A glutamine on a short helix marked one side of this site, with a strand of mixed greasy and acidic residues beside it and a leucine-rich patch beyond. The target was the FKBP-type prolyl isomerase domain of trigger factor from Methylobacillus flagellatus, and the binder was a nanobody. All structures and binding outcomes here were computed, not measured.

Target sequence: GDKINISLIAYIDDQEVERTDENGLDLIIGEGGRFPAFESELSGNKAGSNKVFEIAYPEDHKPEQLAGKTVRYDVTFNTVEQAKLP

Starting nanobody: QVQLQESGGGLVQPGGSLRLSCSASGSSRRFSVMGWYRQALGKQRELVANIFSGGRTDYIDSVKGRFTISRDNAKNMVYLQMNSLKPEDTAVYFCNAYFLIRPEPGEESDYWGQGTQVTVSS

The predicted pose of the binder on its target:
């Protein structure tokens, strides 16, 4: 899928639990085995846009660190490179 | 590449204390979550405590009030202060580190140390 660079802050119970550095994070949509609901939020966004969303992870989630938690993500899409289609 | 190394295990009497340390190297990113798991002989590995890079901590019920997890983000260190130790705390303790957002296909979501033995017996 598309290659993106994002800036991300994540919260549990309004406590910051993750923040990307000034370089952001490079991801390829559809690769990496991320939780499906999280992955779907990354698709279809324009460069320069910001999106806030929550993911409620199931109690049996692996790895266990997020199991049963609701995480609020604040994501800025810094760059978006569309995948070439043959 | 990513390497986690535990230290601080040992033999202690019930009621005693130990402080476990774990150093993490080989990553340009700060780990989202660091923590400790333990595995007693013949049992499955279980989560003990987590600490997120922002400072949030979570503990299993059996260690609340006795164990304290902390981290030093500048040194890439996580610590487990273990007080009022009981025989049921006897286990190999493993340091664990995790990225909340996995960047590359096929990469593991978490990384593990080799473990350090904690033995609580009279």
């Amino acid at each position: 899928g598309d290659k993106i660079n994002i800036s991300l802050i994540a919260y549990i119970d309004d406590q910051e639990v993750e923040r990307t550095d000034e370089n952001g994070l490079d991801l390829i949509i559809g690769e990496g085995g991320r939780f499906p609901a999280f992955e779907s939020e990354l698709s279809g966004n324009k460069a320069g846009s910001n999106k806030v969303f929550e993911i409620a992870y199931p109690e049996d989630h692996k790895p266990e660190q997020l199991a049963g938690k609701t995480v609020r993500y604040d994501v800025t899409f810094n760059t978006v490179e569309q995948a070439k289609l043959p | 590449q990513v390497q986690l190394q535990e230290s601080g295990g040992g033999l202690v009497q019930p009621g005693g204390s130990l402080r476990l340390s774990c150093s993490a190297s080989g990553s340009s990113r700060r780990f989202s979550v660091m923590g400790w798991y333990r595995q007693a002989l013949g049992k499955q590995r279980e989560l003990v405590a987590n600490i997120f890079s922002g400072g949030r901590t979570d503990y299993i019920d059996s260690v609340k009030g006795r164990f304290t997890i902390s981290r030093d983000n500048a040194k890439n260190m996580v610590y487990l202060q273990m007080n009022s130790l009981k025989p049921e705390d006897t286990a190999v303790y493993f340091c664990n580190a995790y990225f909340l957002i996995r960047p590359e296909p096929g990469e593991e979501s978490d990384y593990w140390g080799q473990g350090t033995q904690v033995t609580v017996s009279s």

Numbering runs sequentially along each chain, without an antibody scheme. The glutamine was target Gln65, initially met by the binder's Val33, Asn50 and Asn96. Each candidate was built on the reference, the best design so far, beginning with the starting nanobody.

Per the model, Y98F+R102K probably enhanced recognition of the target. Without its hydroxyl, the ring at CDR3 position 98 lay against target Gln65 as well as Pro63. Lys102 kept a backbone hydrogen bond to target Arg34 but lost the arginine's bond to Gly32. Neither swap could be credited alone, and both entered the reference.

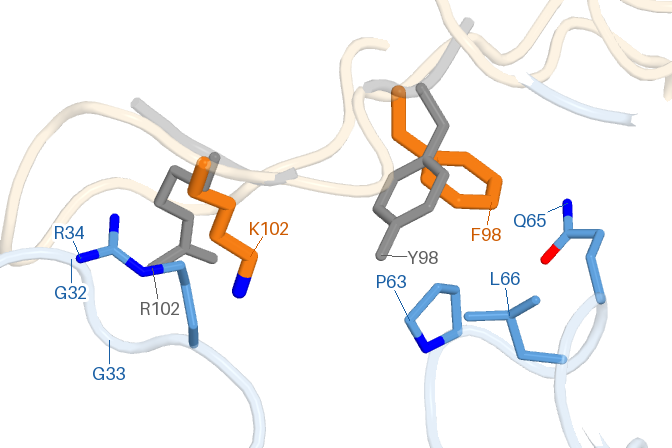
Y98F+R102K near target Gly32, Arg34, Pro63 and Gln65, with old side chains gray, new ones orange and target residues blue. Here and below, any dashes link polar atoms that lie close in one sampled model; the description keeps to bonds found in a majority of the models.

The modelled interface after R56N+E104K was plausibly far less stable. In CDR2, Arg56 had lain along target Ile12, Gln15 and Val17 and formed a salt bridge with Asp13. The shorter, neutral asparagine lost Ile12 and the bridge, a likely cost, while position 104 remained peripheral.

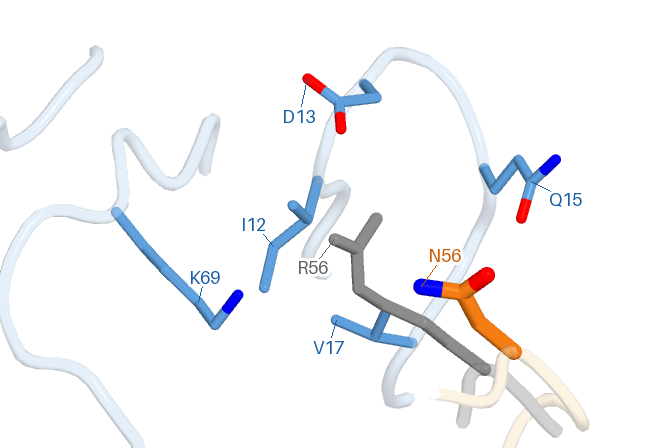
R56N near target Ile12, Asp13, Gln15 and Val17.

Upon F52L+R56S, the complex was predicted to form far less readily. Both swaps shrank CDR2 side chains that had covered target Ile12 and Val17. The model could not place this candidate reliably, so its contacts could not be read.

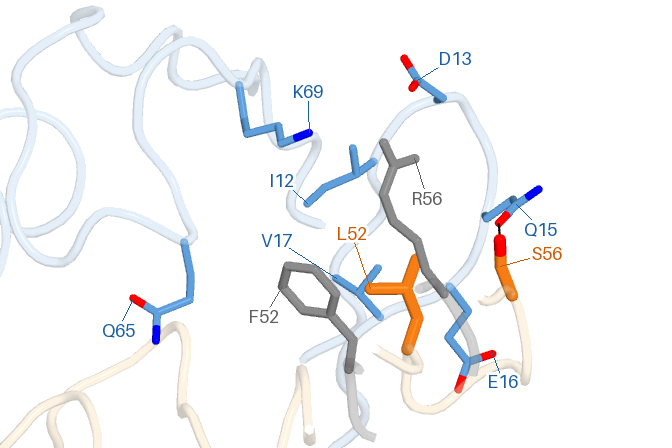
F52L+R56S near target Ile12, Asp13 and Val17.

Per the model, F52W+R56L probably impaired recognition. Trp52 kept the phenylalanine's partners, target Ile12, Val17 and Leu66, and Leu56 kept the arginine's packing. The Asp13 salt bridge went, along with several contacts to target Gln65, suggesting that greasy bulk was not enough.

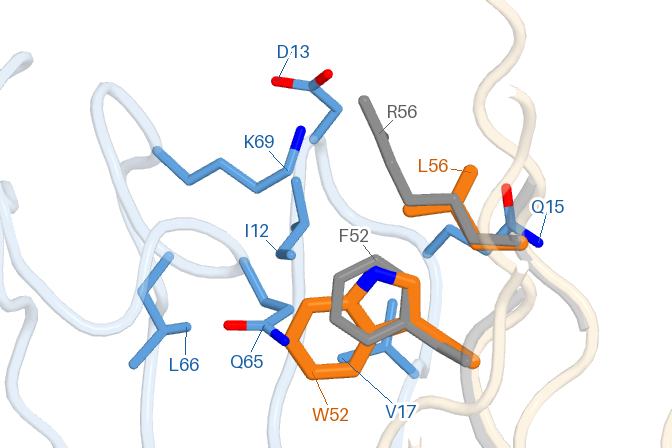
F52W+R56L near target Ile12, Asp13, Val17 and Leu66.

With F98Q+L100N, the computed interface was plausibly much less stable. Gln98 hydrogen-bonded to target Gln65, while Asn100 stayed near Leu66 but left Glu18. The new bond apparently could not repay the loss of hydrophobic surface in CDR3.

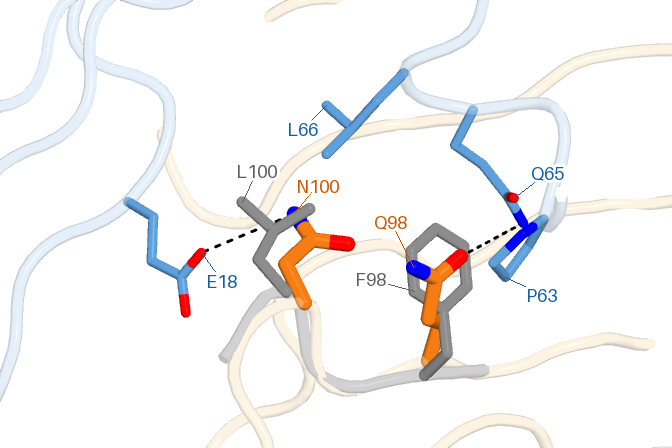
F98Q+L100N near target Glu18, Pro63, Gln65 and Leu66.

Upon N50S+N96Q, the predicted complex formed more readily. The smaller Ser50 still touched target Gln65, the longer Gln96 still hydrogen-bonded to it, and the binder's Asp110 gained contact with target Pro63. The pair may have fitted better around the glutamine, though the contacts changed little. This became the reference.

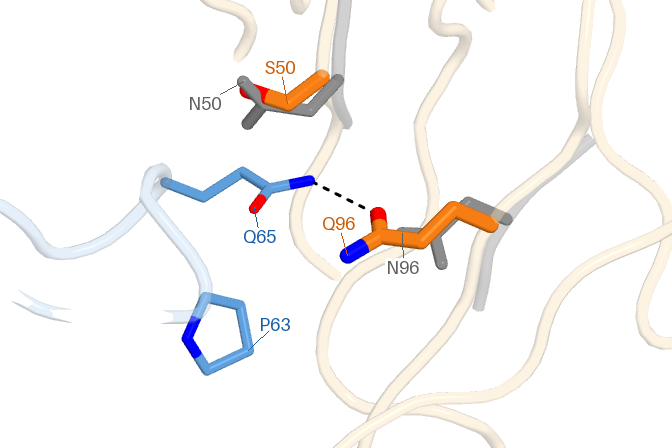
N50S+N96Q near target Pro63 and Gln65.

G54P+I101Y probably impaired recognition severely, per the model. The binder's Gly54 had made a backbone hydrogen bond with target Val17, and proline, having no amide hydrogen, lost it. In CDR3, Tyr101 kept target Leu8 and Leu25 but gave up the isoleucine's contacts with Leu27 and Phe38.

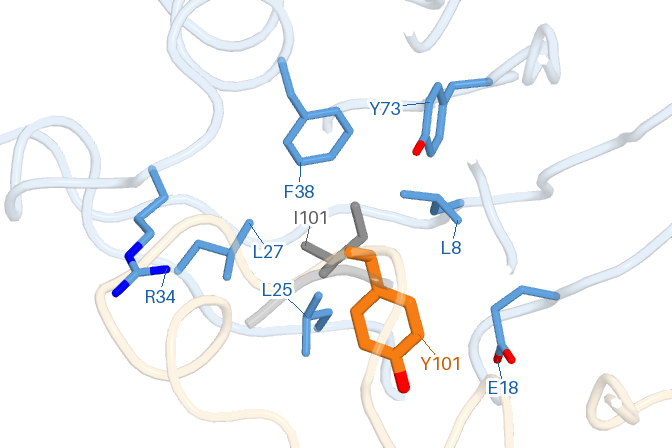
I101Y near target Leu8, Leu25, Leu27 and Phe38.

After S50G+I101E, the modelled interface was plausibly about as stable as before. Gly50 only grazed target Gln65, and Glu101 lost Leu27 and Phe38 while sitting near the like-charged Glu18. New salt bridges, from binder Arg29 to target Glu18 and binder Asp58 to target Lys69, may have compensated. The reference stood.

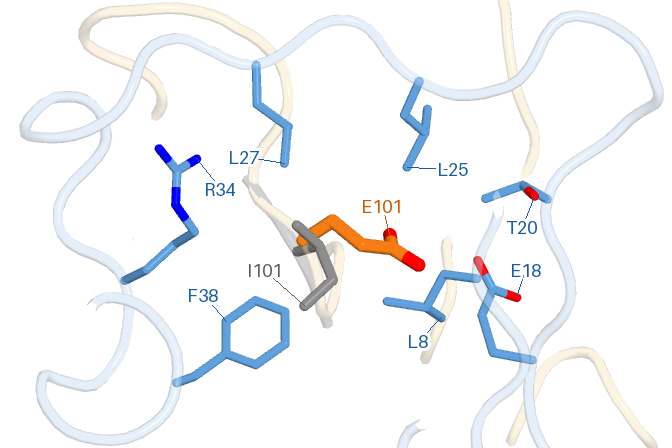
I101E near target Leu8, Glu18, Leu25 and Phe38.

Upon R30H+L100I, the complex was predicted to form about as readily. His30 in CDR1 dropped the arginine's hydrogen bond to the backbone of target Arg19. Ile100 kept target Leu66 and traded Glu18 for Tyr73, so another aliphatic residue seemed acceptable there. Neither swap was kept.

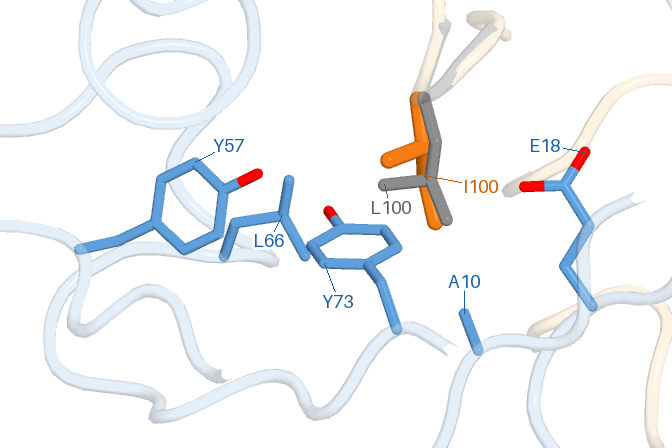
L100I near target Glu18, Leu66 and Tyr73.

Per the model, V33L+G55R probably hurt recognition badly. Leu33 still met target Gln65, but the binder's Phe98 lost that contact, perhaps through crowding. Arg55 replaced a flexible CDR2 glycine without finding a lasting partner.

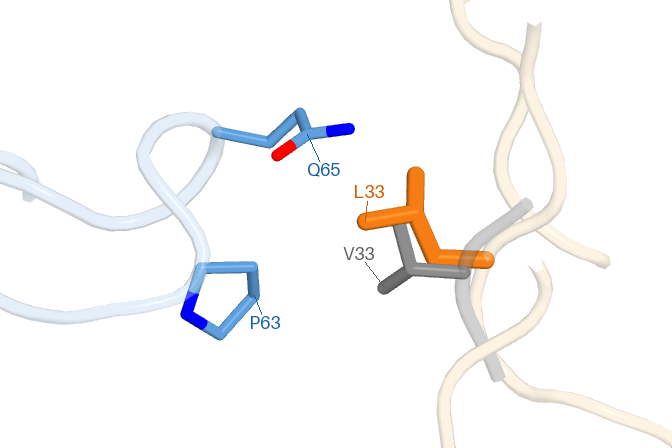
V33L near target Pro63 and Gln65.

The predicted interface after I101Y+S109F was plausibly far less stable. Tyr101 reached target Phe38 this time but again missed Leu27. Phe109 rested against target Arg34, whose hydrogen bond with the binder's Lys102 backbone disappeared. Both Tyr101 candidates lost that bond, hinting that the ring displaced the loop.

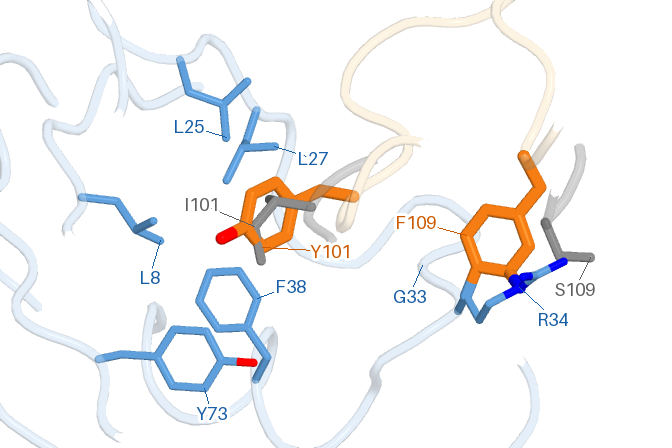
I101Y+S109F near target Leu8, Leu27, Arg34 and Phe38.

Upon F52I+D58Q, the modelled complex formed much less readily. Ile52 touched target Gln15 and Val17 but no longer Ile12 or Leu66, and the binder's Gly54 lost its backbone bond. Position 58 stayed marginal, so the missing ring, which had spanned strand and helix, was the likelier cause.

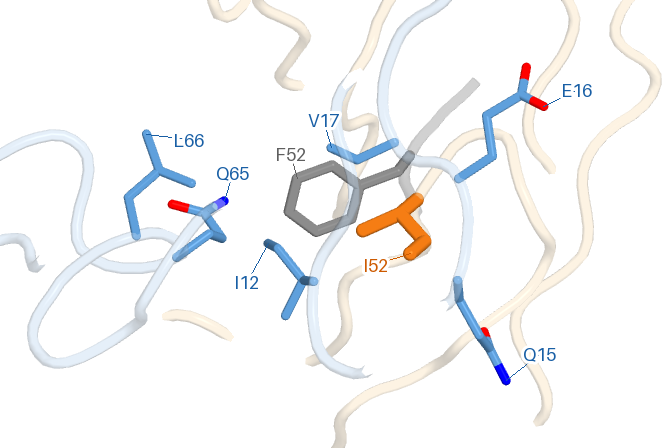
F52I near target Ile12, Val17 and Leu66.

S50E+P105A probably impaired recognition greatly, according to the model. Glu50 touched target Gln65, but the binder's Val33 and framework Leu47 lost it, as though the larger, charged side chain had intruded. Ala105 gave up most of the proline's contact with target Glu31.

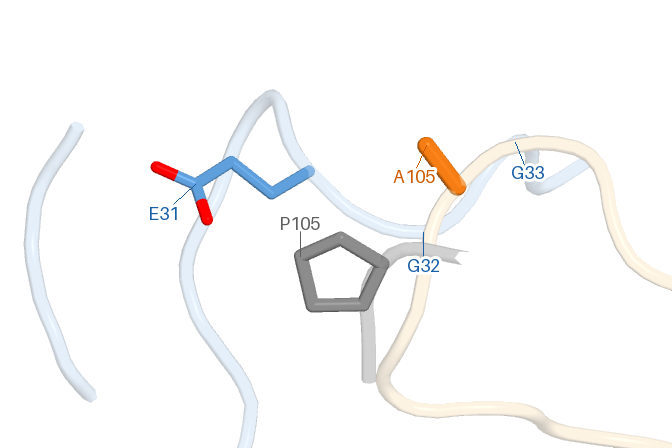
P105A near target Glu31 and Gly32.

Following D58W+F98P, the computed interface was plausibly far less stable. Trp58 found no consistent partner. Pro98 retained target Pro63 but lost Gln65, as did the binder's Ser50, and framework Tyr37 stopped hydrogen-bonding to it. Proline may have both removed a useful ring and distorted the backbone.

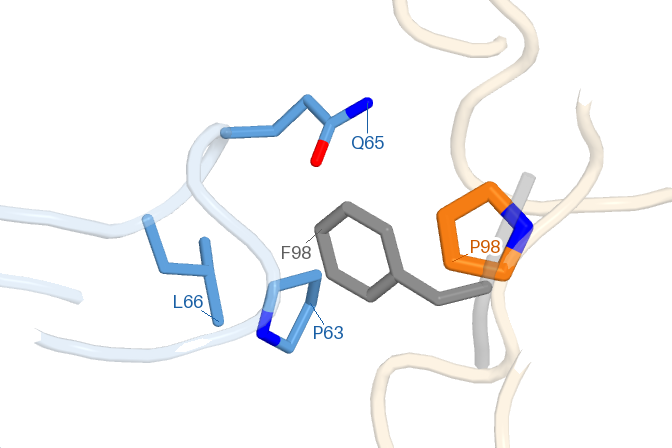
F98P near target Pro63 and Gln65.

Upon F98H+D110W, the complex was expected to form far less readily. His98 kept target Pro63 and Gln65, and Trp110 added Lys62 to its Pro63 contact. The binder's Ser53 lost its bond to target Glu18, but the contacts hardly explained so large a drop.

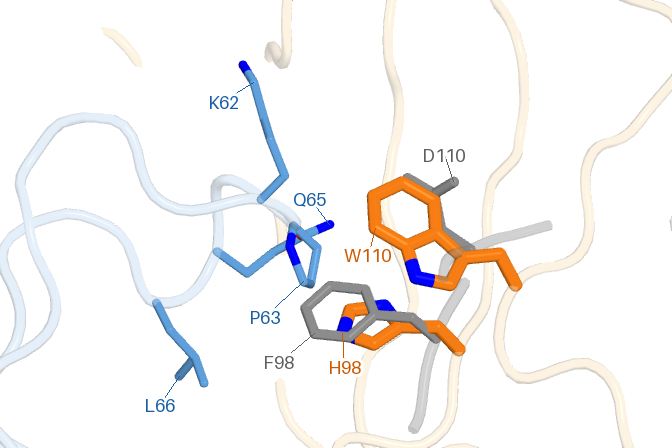
F98H+D110W near target Lys62, Pro63 and Gln65.

Per the model, S50Y+F98T probably weakened recognition. Tyr50 gained a hydrogen bond to target Lys69, but the small Thr98 only brushed Pro63 and Gln65. Adding bulk on one side of the glutamine apparently did not replace a ring on the other.

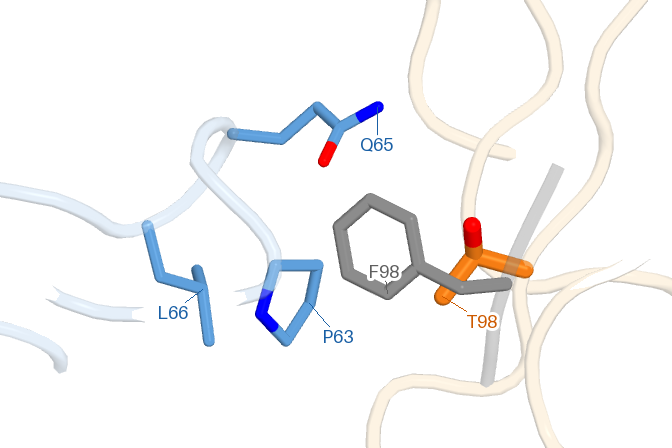
F98T near target Pro63 and Gln65.

The modelled interface after R56I+Q96N was plausibly much less stable. Asn96, the original residue, still hydrogen-bonded to target Gln65. Ile56 lost target Val17 and the Asp13 salt bridge. It also removed a like-charge encounter with target Lys69, which seemingly did not make up for those losses.

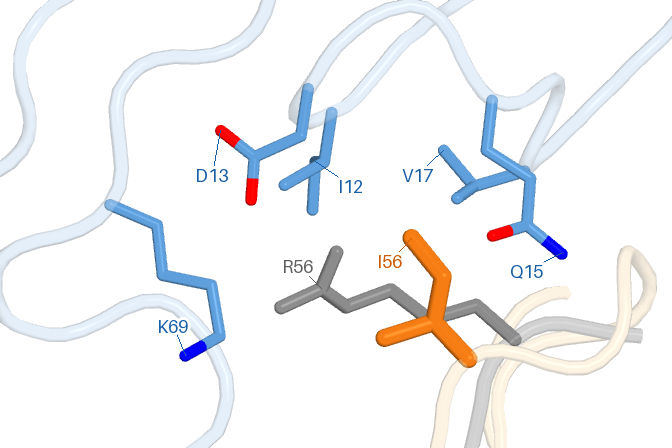
R56I near target Asp13, Val17 and Lys69.

Upon R30E+S32T, the predicted complex formed far less readily. Glu30 lost the bond to the target's Arg19 backbone, but so had His30 without evident harm. Likelier causes were the added negative charge near an acidic strand, or Thr32 touching target Glu18 without the serine's hydrogen bond.

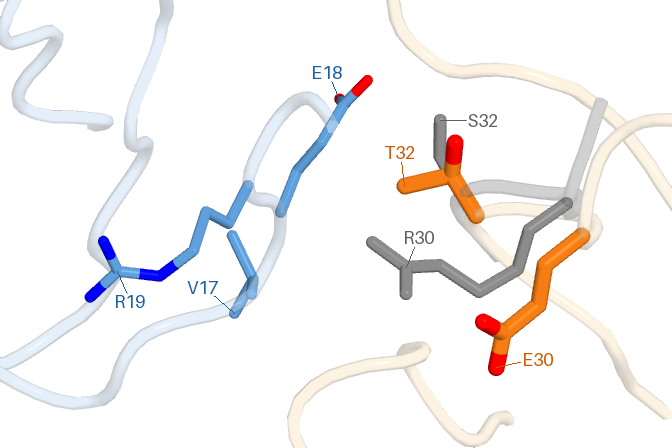
R30E+S32T near target Glu18 and Arg19.

Per the model, S32D+P105A probably impaired recognition. Asp32 replaced a hydrogen bond to target Glu18 with a presumably repulsive pairing of acids. Ala105 again only skimmed target Glu31.

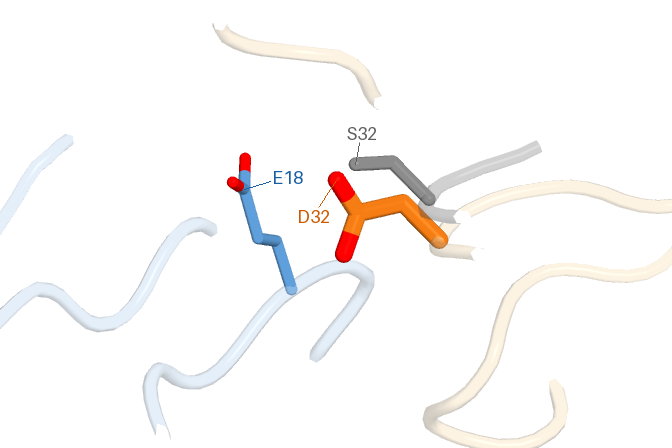
S32D near target Glu18.

The best design overall carried N50S+N96Q+Y98F+R102K. It was predicted to bind far better than the starting nanobody, with a confidently modelled interface.

Final nanobody: QVQLQESGGGLVQPGGSLRLSCSASGSSRRFSVMGWYRQALGKQRELVASIFSGGRTDYIDSVKGRFTISRDNAKNMVYLQMNSLKPEDTAVYFCQAFFLIKPEPGEESDYWGQGTQVTVSS

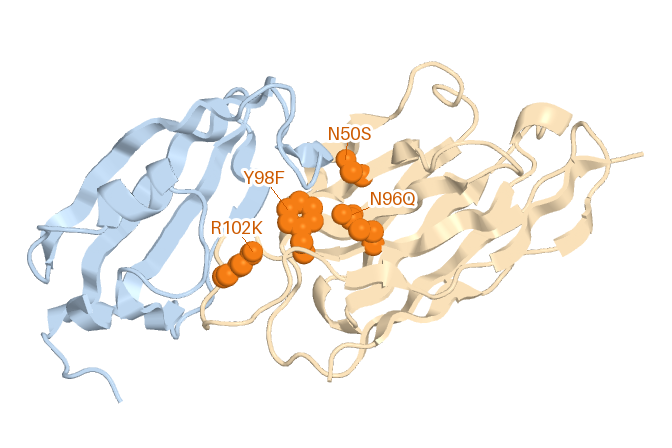
The final complex, with the target pale blue, the binder pale orange and side chains that differ from the start as orange spheres.

Because swaps came in pairs, the preferences at single positions remain inferences. Around target Pro63 and Gln65, the predictions favored phenylalanine at binder position 98, glutamine at 96 and a small residue at 50, with Val33, Tyr37 and Leu47 completing the enclosure. Along the target's Ile12 to Glu18 stretch, they favored the ring of Phe52, the length and charge of Arg56, a backbone bond from Gly54, and serines at 32 and 53 to hydrogen-bond with Glu18. In CDR3, they favored an aliphatic residue at 100 against target Leu66, and Pro105 against Glu31. Ile101 covered the leucine patch most fully, although glutamate was tolerated there alongside Gly50.

The predictions argued against uncharged replacements for the binder's Arg56, aliphatic residues at 52, polar residues or proline at 98, proline at 54, tyrosine at 101, acids at 30 or 32, and extra bulk at 33 or 50 beside the target's glutamine.